Scientist: The starting design is a 70-residue minibinder against an archease domain-containing protein from the Parcubacteria group.

Target sequence: MTDQGFEILEHTADLRIKAWGKTKEELFKNALRGMAYVQKEEARIKKQESRITKKVQVKSTDMTALLIDFLSEVLTQSQINRVVFFDANFKAFSDTPSADSGQVELEAEIEGIKVDEFDEDIKAVTYHEAEVKQNPEGVYETKIVFDI

Starting binder: NREEKIAKVRRELDYLKRQIEDLSEQMEEAKKAGIDSEAAREEYLYLVVRYKIWTRQYKKAFEYYMELLQ

In silico complex, binder last:
Amino acid sequence: MTDQGFEILEHTADLRIKAWGKTKEELFKNALRGMAYVQKEEARIKKQESRITKKVQVKSTDMTALLIDFLSEVLTQSQINRVVFFDANFKAFSDTPSADSGQVELEAEIEGIKVDEFDEDIKAVTYHEAEVKQNPEGVYETKIVFDI
Amino acid sequence: NREEKIAKVRRELDYLKRQIEDLSEQMEEAKKAGIDSEAAREEYLYLVVRYKIWTRQYKKAFEYYMELLQ
């Protein structure tokens, strides 16, 4: 679990995870993997006979919001297609606001597998506890709270 | 601390309200344009699911805000 870049945290009413990565892109990938784990246990994801890909583009005001909006977009695609998306390949990833929009943005190709049902019905990805920051070791990390 | 959390969630609520309002306009425009084609129906489905998720995010943010005010 520790080498996978995320861990499930103790929760009372909602489900929380902590995600981390050496780069912001790695943090986003590991946060996605954490959300996928919540949606469907890791063992079921190992069966990769028919992979589904989707292209997503997300823009937000800052890096923390970009992460939550990214996960929310993935959740949207997951519900529409009944797919657990467990990986992302970033075609563009900007943490500097563009001159035109004043926003940070990403473009990704997300990859997953179709499922008959989810183990957990994630209803939303929330903003409150999320704060992308570097820890004393220089690793990017954040908590993420899922509404289940 | 508590004051920082209150300020943060207020900004989140404002952001989510704007997104929900914008999405509502897109949904109305999609209905007026017609949802007869497969592409139009897929677009409308996306809007409906996104609306559901954002309204749920708003509800959770509002509940958290109310807890902070206690």

How does it sit?

Colleague: The binder's second helix lies across the target's helix from Ser72 to Ile80 and reaches the strand residues Lys123 to Val125 and Asp147. Its first helix meets the target's Asp69 and loop residue Tyr127. All structures and binding effects here are computed, not measured.

Scientist: What does Arg56 to Gly do in the second helix?

Colleague: It is predicted to weaken binding. Arginine forms a salt bridge with the target's Asp147 and rests against Lys123 and Ala124, whereas glycine only grazes Ala124. Those losses apparently outweigh any relief of repulsion from Lys123.

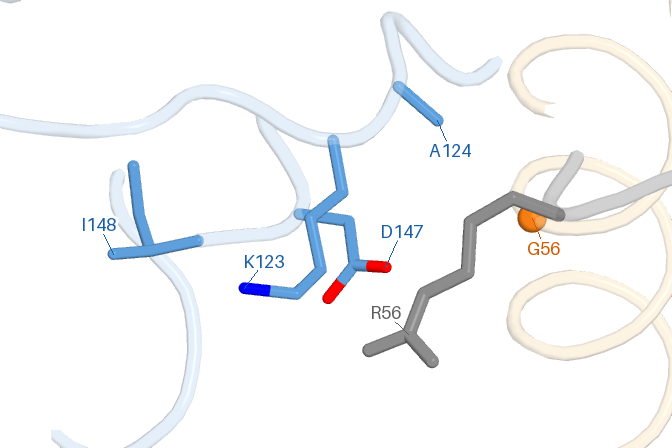
Arg56 to Gly near the target's Lys123, Ala124 and Asp147, with the old side chain gray, the new orange and target residues blue. Throughout, dashed lines are the polar contacts of just the one model drawn; a bond that most other predictions lack is treated as absent in the text.

Scientist: And Leu16 to Trp with Val49 to Gln?

Colleague: That variant is predicted to bind far more weakly. Leu16 originally touches the target's Tyr127, and Val49 nestles among Thr76, Gln79 and Ile80. Extra bulk or polarity could spoil these fits, but the variant has no reliable placement to inspect.

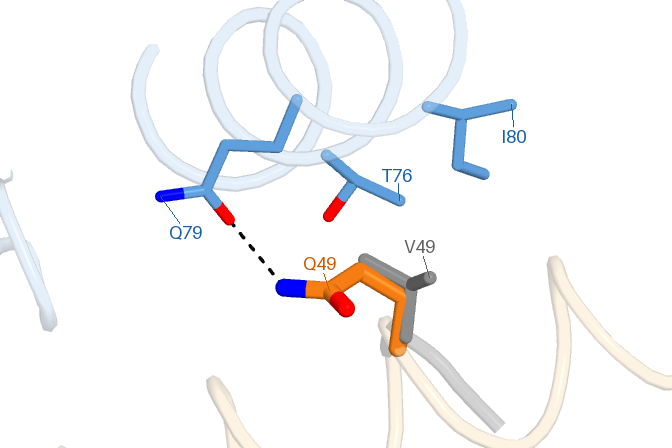
Val49 to Gln beside the target's Thr76, Gln79 and Ile80.

Scientist: What about Leu16 to Tyr with Tyr46 to Glu?

Colleague: A large predicted loss, again with an uncertain binding mode. Tyr46 hydrogen-bonds to the target's Glu73 and covers Thr76 and Ile80. Glutamate would remove the ring and might repel Glu73, though the larger residue at 16 could also be responsible.

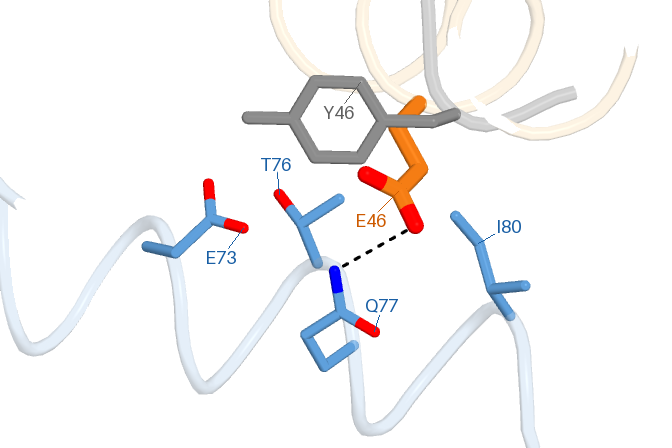
Tyr46 to Glu beside the target's Glu73, Thr76 and Ile80.

Scientist: In the first helix, Lys8 to Trp with Glu12 to Asp?

Colleague: This is a much poorer predicted binder. Lys8 normally hydrogen-bonds to the backbone of the target's Tyr127, and Glu12 leans on that residue. Tryptophan lacks lysine's flexible amine and aspartate has less reach, but with no dependable pose, the cause stays open.

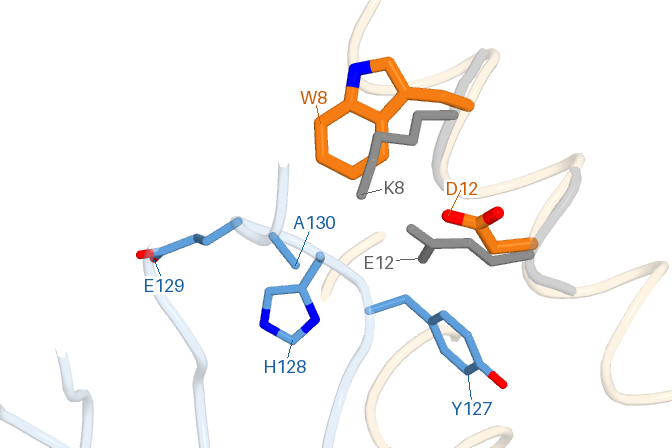
Lys8 to Trp and Glu12 to Asp near the target's Tyr127 and His128, with the variant overlaid on the earlier design's pose.

Scientist: How does Ile53 to Phe with Gln57 to Asn fare?

Colleague: It is predicted to bind far worse. Phe53 keeps isoleucine's contacts with the target's Leu75 and Thr76, adding Gln79 and Lys123. The shorter Asn57 retains the hydrogen bond to Val125's backbone and touches Tyr127, but loses the bond to Ser72. Crowding or that missing bond could be the cost.

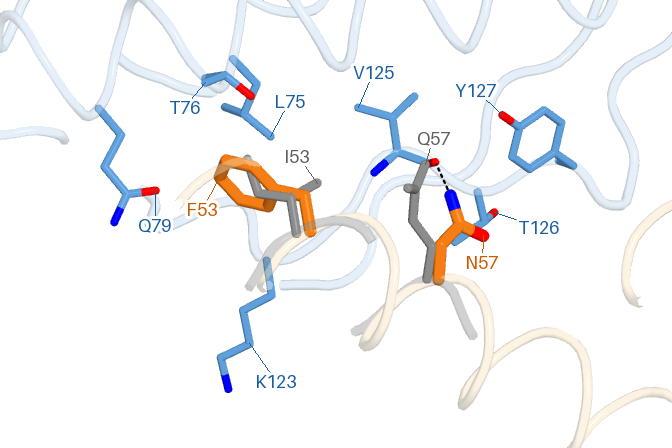
Ile53 to Phe and Gln57 to Asn near the target's Leu75, Thr76, Val125 and Tyr127.

Scientist: What happens with Glu12 to Gln and Lys52 to Asn?

Colleague: The pair is predicted to strengthen binding and becomes the current lead. Gln12 still lies against the target's Tyr127, Asn52 gives up lysine's faint contact with Gln79, and the binder's Ile53 now reaches Ala124. Removing a negative charge near an acidic surface may help, but neither substitution is isolated.

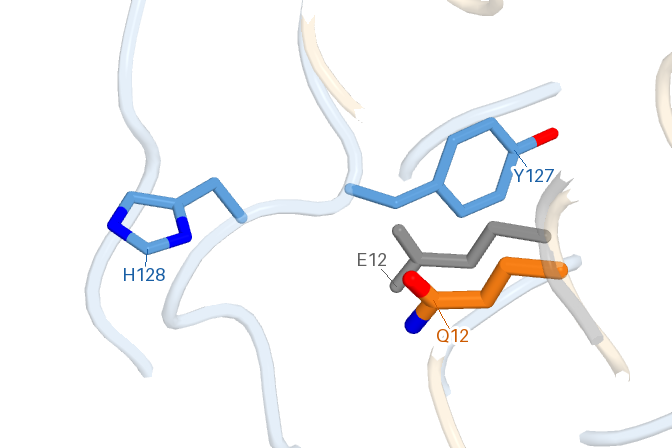
Glu12 to Gln beside the target's Tyr127 and His128.

Scientist: Next, Glu29 to Ala with Ala61 to Arg?

Colleague: Predicted binding is about the same, so neither is kept. Position 29 stays clear of the target, while Arg61 reaches Tyr127, which alanine does not. However, the binder's Arg50 leaves the target's Ser72 and Thr76, and its Lys60 loses a salt bridge to Asp14, perhaps cancelling any benefit.

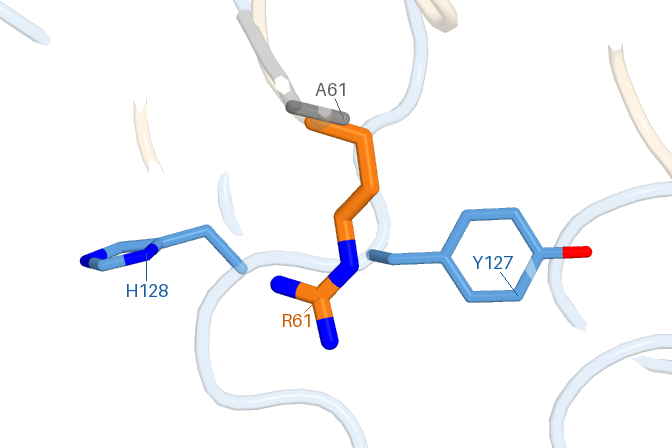
Ala61 to Arg beside the target's Tyr127 and His128.

Scientist: And Tyr15 to His with Arg50 to Lys?

Colleague: This variant is predicted to bind more tightly, making it the current lead. His15 preserves the hydrogen bond to the target's Asp69 but sheds tyrosine's packing against Thr61, Asp69 and Tyr127. Lys50 keeps the salt bridge to Glu73 while leaving Ser72 and Thr76, and the binder's Trp54 now meets Ser72. Smaller side chains may seat better, though the contacts don't clearly explain the gain.

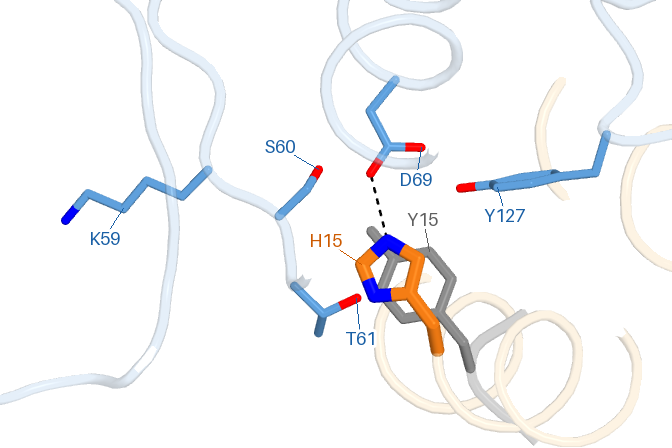
Tyr15 to His near the target's Thr61, Asp69 and Tyr127.

Scientist: What of Leu16 to Ile with Arg56 to His?

Colleague: It is predicted to bind worse. Ile16 touches the target's Tyr127 as leucine does. His56 keeps Lys123 but loses Ala124 and the Asp147 salt bridge, and the binder's Lys60 loses its bridge to Asp147 too. As with glycine, I suspect the missing charge at 56.

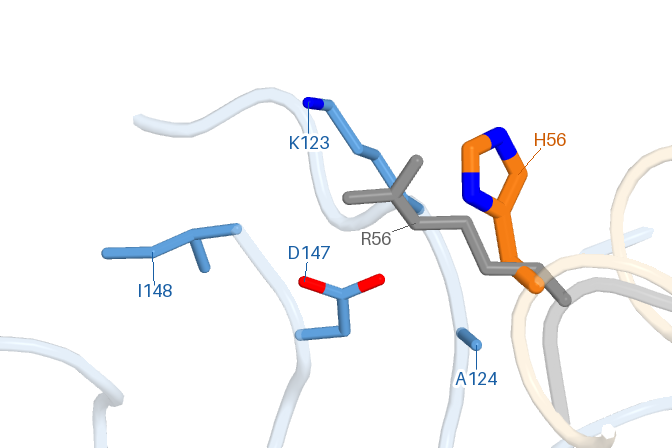
Arg56 to His near the target's Lys123, Ala124 and Asp147.

Scientist: Suppose Ile53 to Phe comes alone?

Colleague: That is predicted to weaken binding greatly. The ring adds the target's Ser72 to Leu75 and Thr76, and the binder's Gln12 gains hydrogen bonds, but its His15 loses the bond to Asp69. Such distant changes suggest that the bulkier side chain shifts the whole binder.

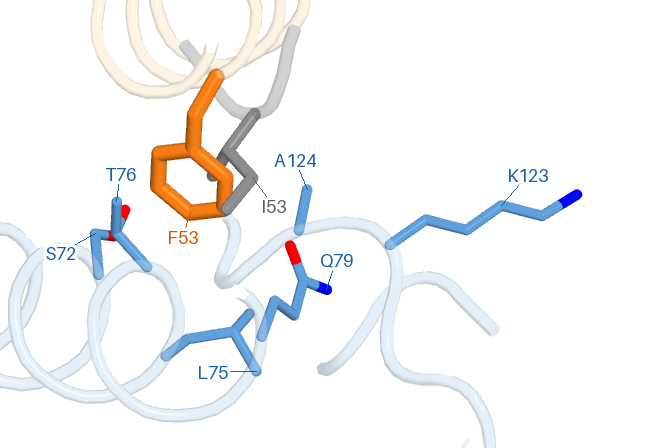
Ile53 to Phe among the target's Ser72, Leu75 and Thr76.

Scientist: And Ala61 to Arg alone?

Colleague: A predicted gain, which joins the current lead. Arginine again reaches the target's Tyr127, where its long, charged side chain may suit the aromatic ring. The binder's Lys8 also trades a backbone hydrogen bond with Ala130 for a salt bridge with Glu131. The earlier neutral result included Ala29 and preceded His15 and Lys50, so context may matter.

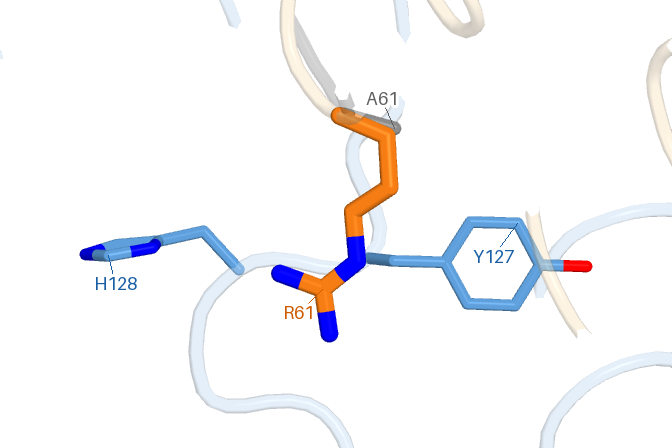
Ala61 to Arg near the target's Tyr127 and His128.

Scientist: Then what does Glu29 to Ala do by itself?

Colleague: Predicted binding is essentially unchanged, and it is left out. This first-helix position makes no lasting contact with the target as either residue.

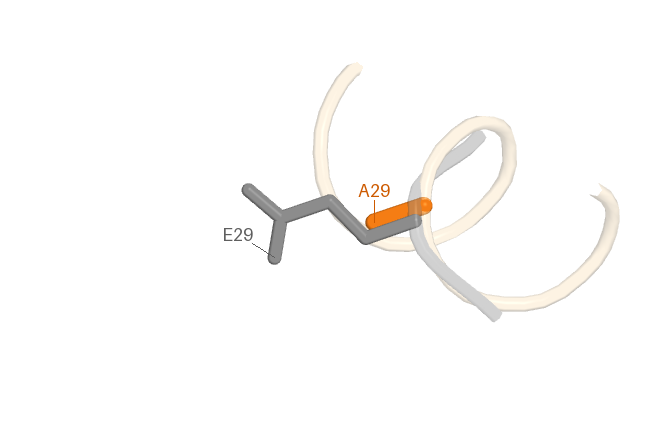
Glu29 to Ala, with no target residue close enough to draw.

Scientist: How about Leu16 to Ile with Trp54 to Lys?

Colleague: That is a better predicted binder and becomes the current lead. Lys54 replaces tryptophan's contact with the target's Ser72 with a salt bridge to Asp69. Ile16 stays against Tyr127, which the binder's Gln57 now touches too. The new charge pair is a plausible reason, though the substitutions arrive together.

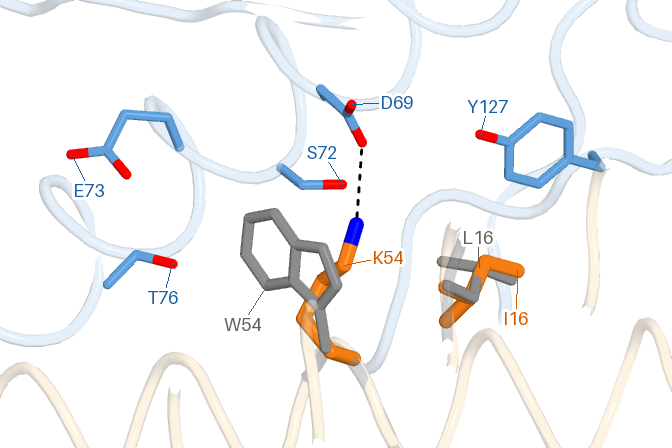
Trp54 to Lys and Leu16 to Ile near the target's Asp69, Ser72 and Tyr127.

Scientist: What if His15 to Tyr and Arg61 to Ala restore the original residues?

Colleague: The variant is predicted to bind more weakly. Tyr15 keeps the hydrogen bond to the target's Asp69, adds one to Ser60 and reaches Ala65 and Tyr127. But Ala61 cannot reach Tyr127, and the binder's Lys60 switches from Asp147 to Asp14. This fits arginine's earlier benefit, without separating the two effects.

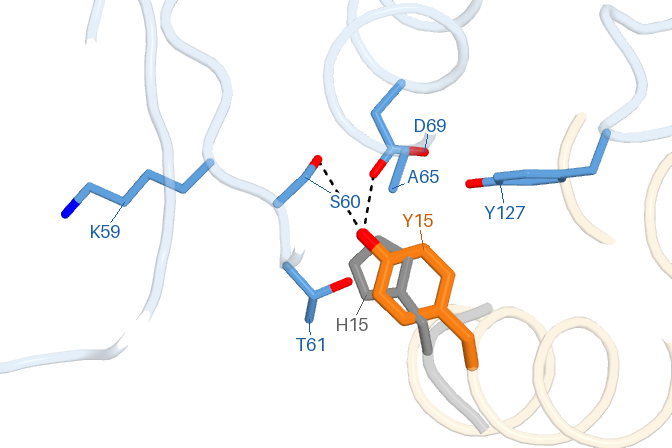
His15 to Tyr near the target's Ser60, Thr61, Asp69 and Tyr127.

Scientist: And Ile53 to Trp with Arg56 to Trp?

Colleague: The predicted loss is large. Trp53 spreads across the target's Ser72, Leu75, Gln79 and Lys123 but leaves Thr76. Trp56 touches Asp147 without being able to form a salt bridge. The binder's Tyr46 also loses Ile80, suggesting that the rings pry the helices apart.

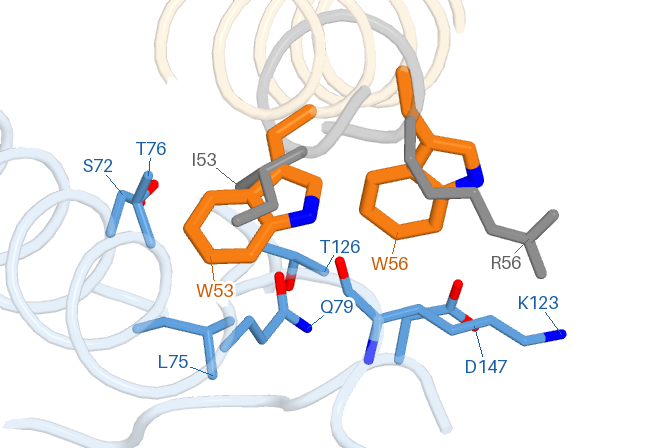
Ile53 to Trp and Arg56 to Trp near the target's Leu75, Thr76, Lys123 and Asp147.

Scientist: What does Leu45 to Met with Lys50 to Leu do?

Colleague: It makes little difference to predicted binding and is not adopted. Met45 loses leucine's marginal contact with the target's Ile80. Leu50 only brushes Ser72, Glu73 and Thr76, giving up the Glu73 salt bridge, so that bridge seems dispensable here.

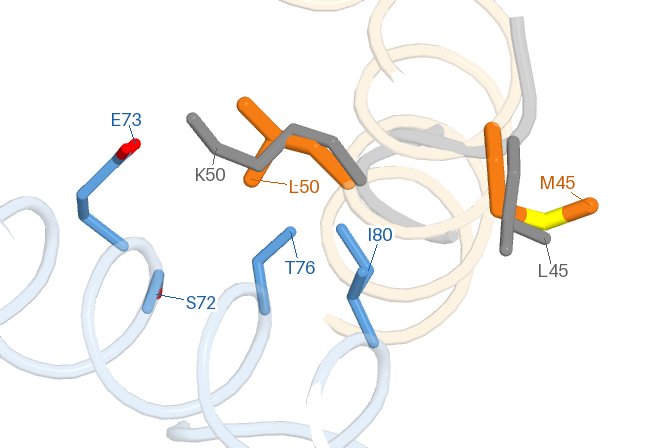
Lys50 to Leu and Leu45 to Met near the target's Glu73, Thr76 and Ile80.

Scientist: Which design is best overall?

Colleague: The one carrying Gln12, His15, Ile16, Lys50, Asn52, Lys54 and Arg61. It is predicted to bind far more tightly than the start, with a confidently modelled interface.

Final binder: NREEKIAKVRRQLDHIKRQIEDLSEQMEEAKKAGIDSEAAREEYLYLVVKYNIKTRQYKKRFEYYMELLQ

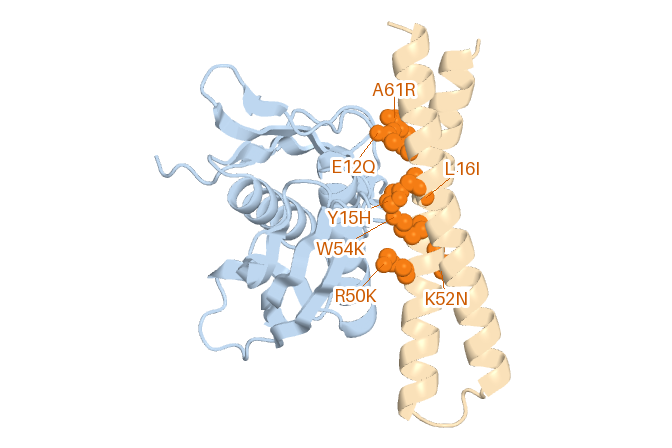
The final complex, with the target pale blue, the binder pale orange and side chains that differ from the start as orange spheres.

Scientist: So what does this target want from a binder?

Colleague: The predictions favor a compact, branched Ile53 against the target's Leu75 and Thr76, and long, positive side chains nearby: Arg56 and Lys60 at Asp147, Arg61 at Tyr127, and probably Lys54 at Asp69. They also support keeping Tyr46 and Val49 over the target's Thr76 and Ile80, Gln57 bonded to Ser72 and Val125, His15 bonded to Asp69, and Gln12 and an aliphatic residue 16 beside Tyr127, although these only change in pairs, or, for Lys60, not at all.

Binder positions 29, 45 and 50 look tolerant. The predictions argue most clearly against an aromatic ring at 53 or removing the arginine at 56, and more tentatively against a ring at 16 or an acid at 46.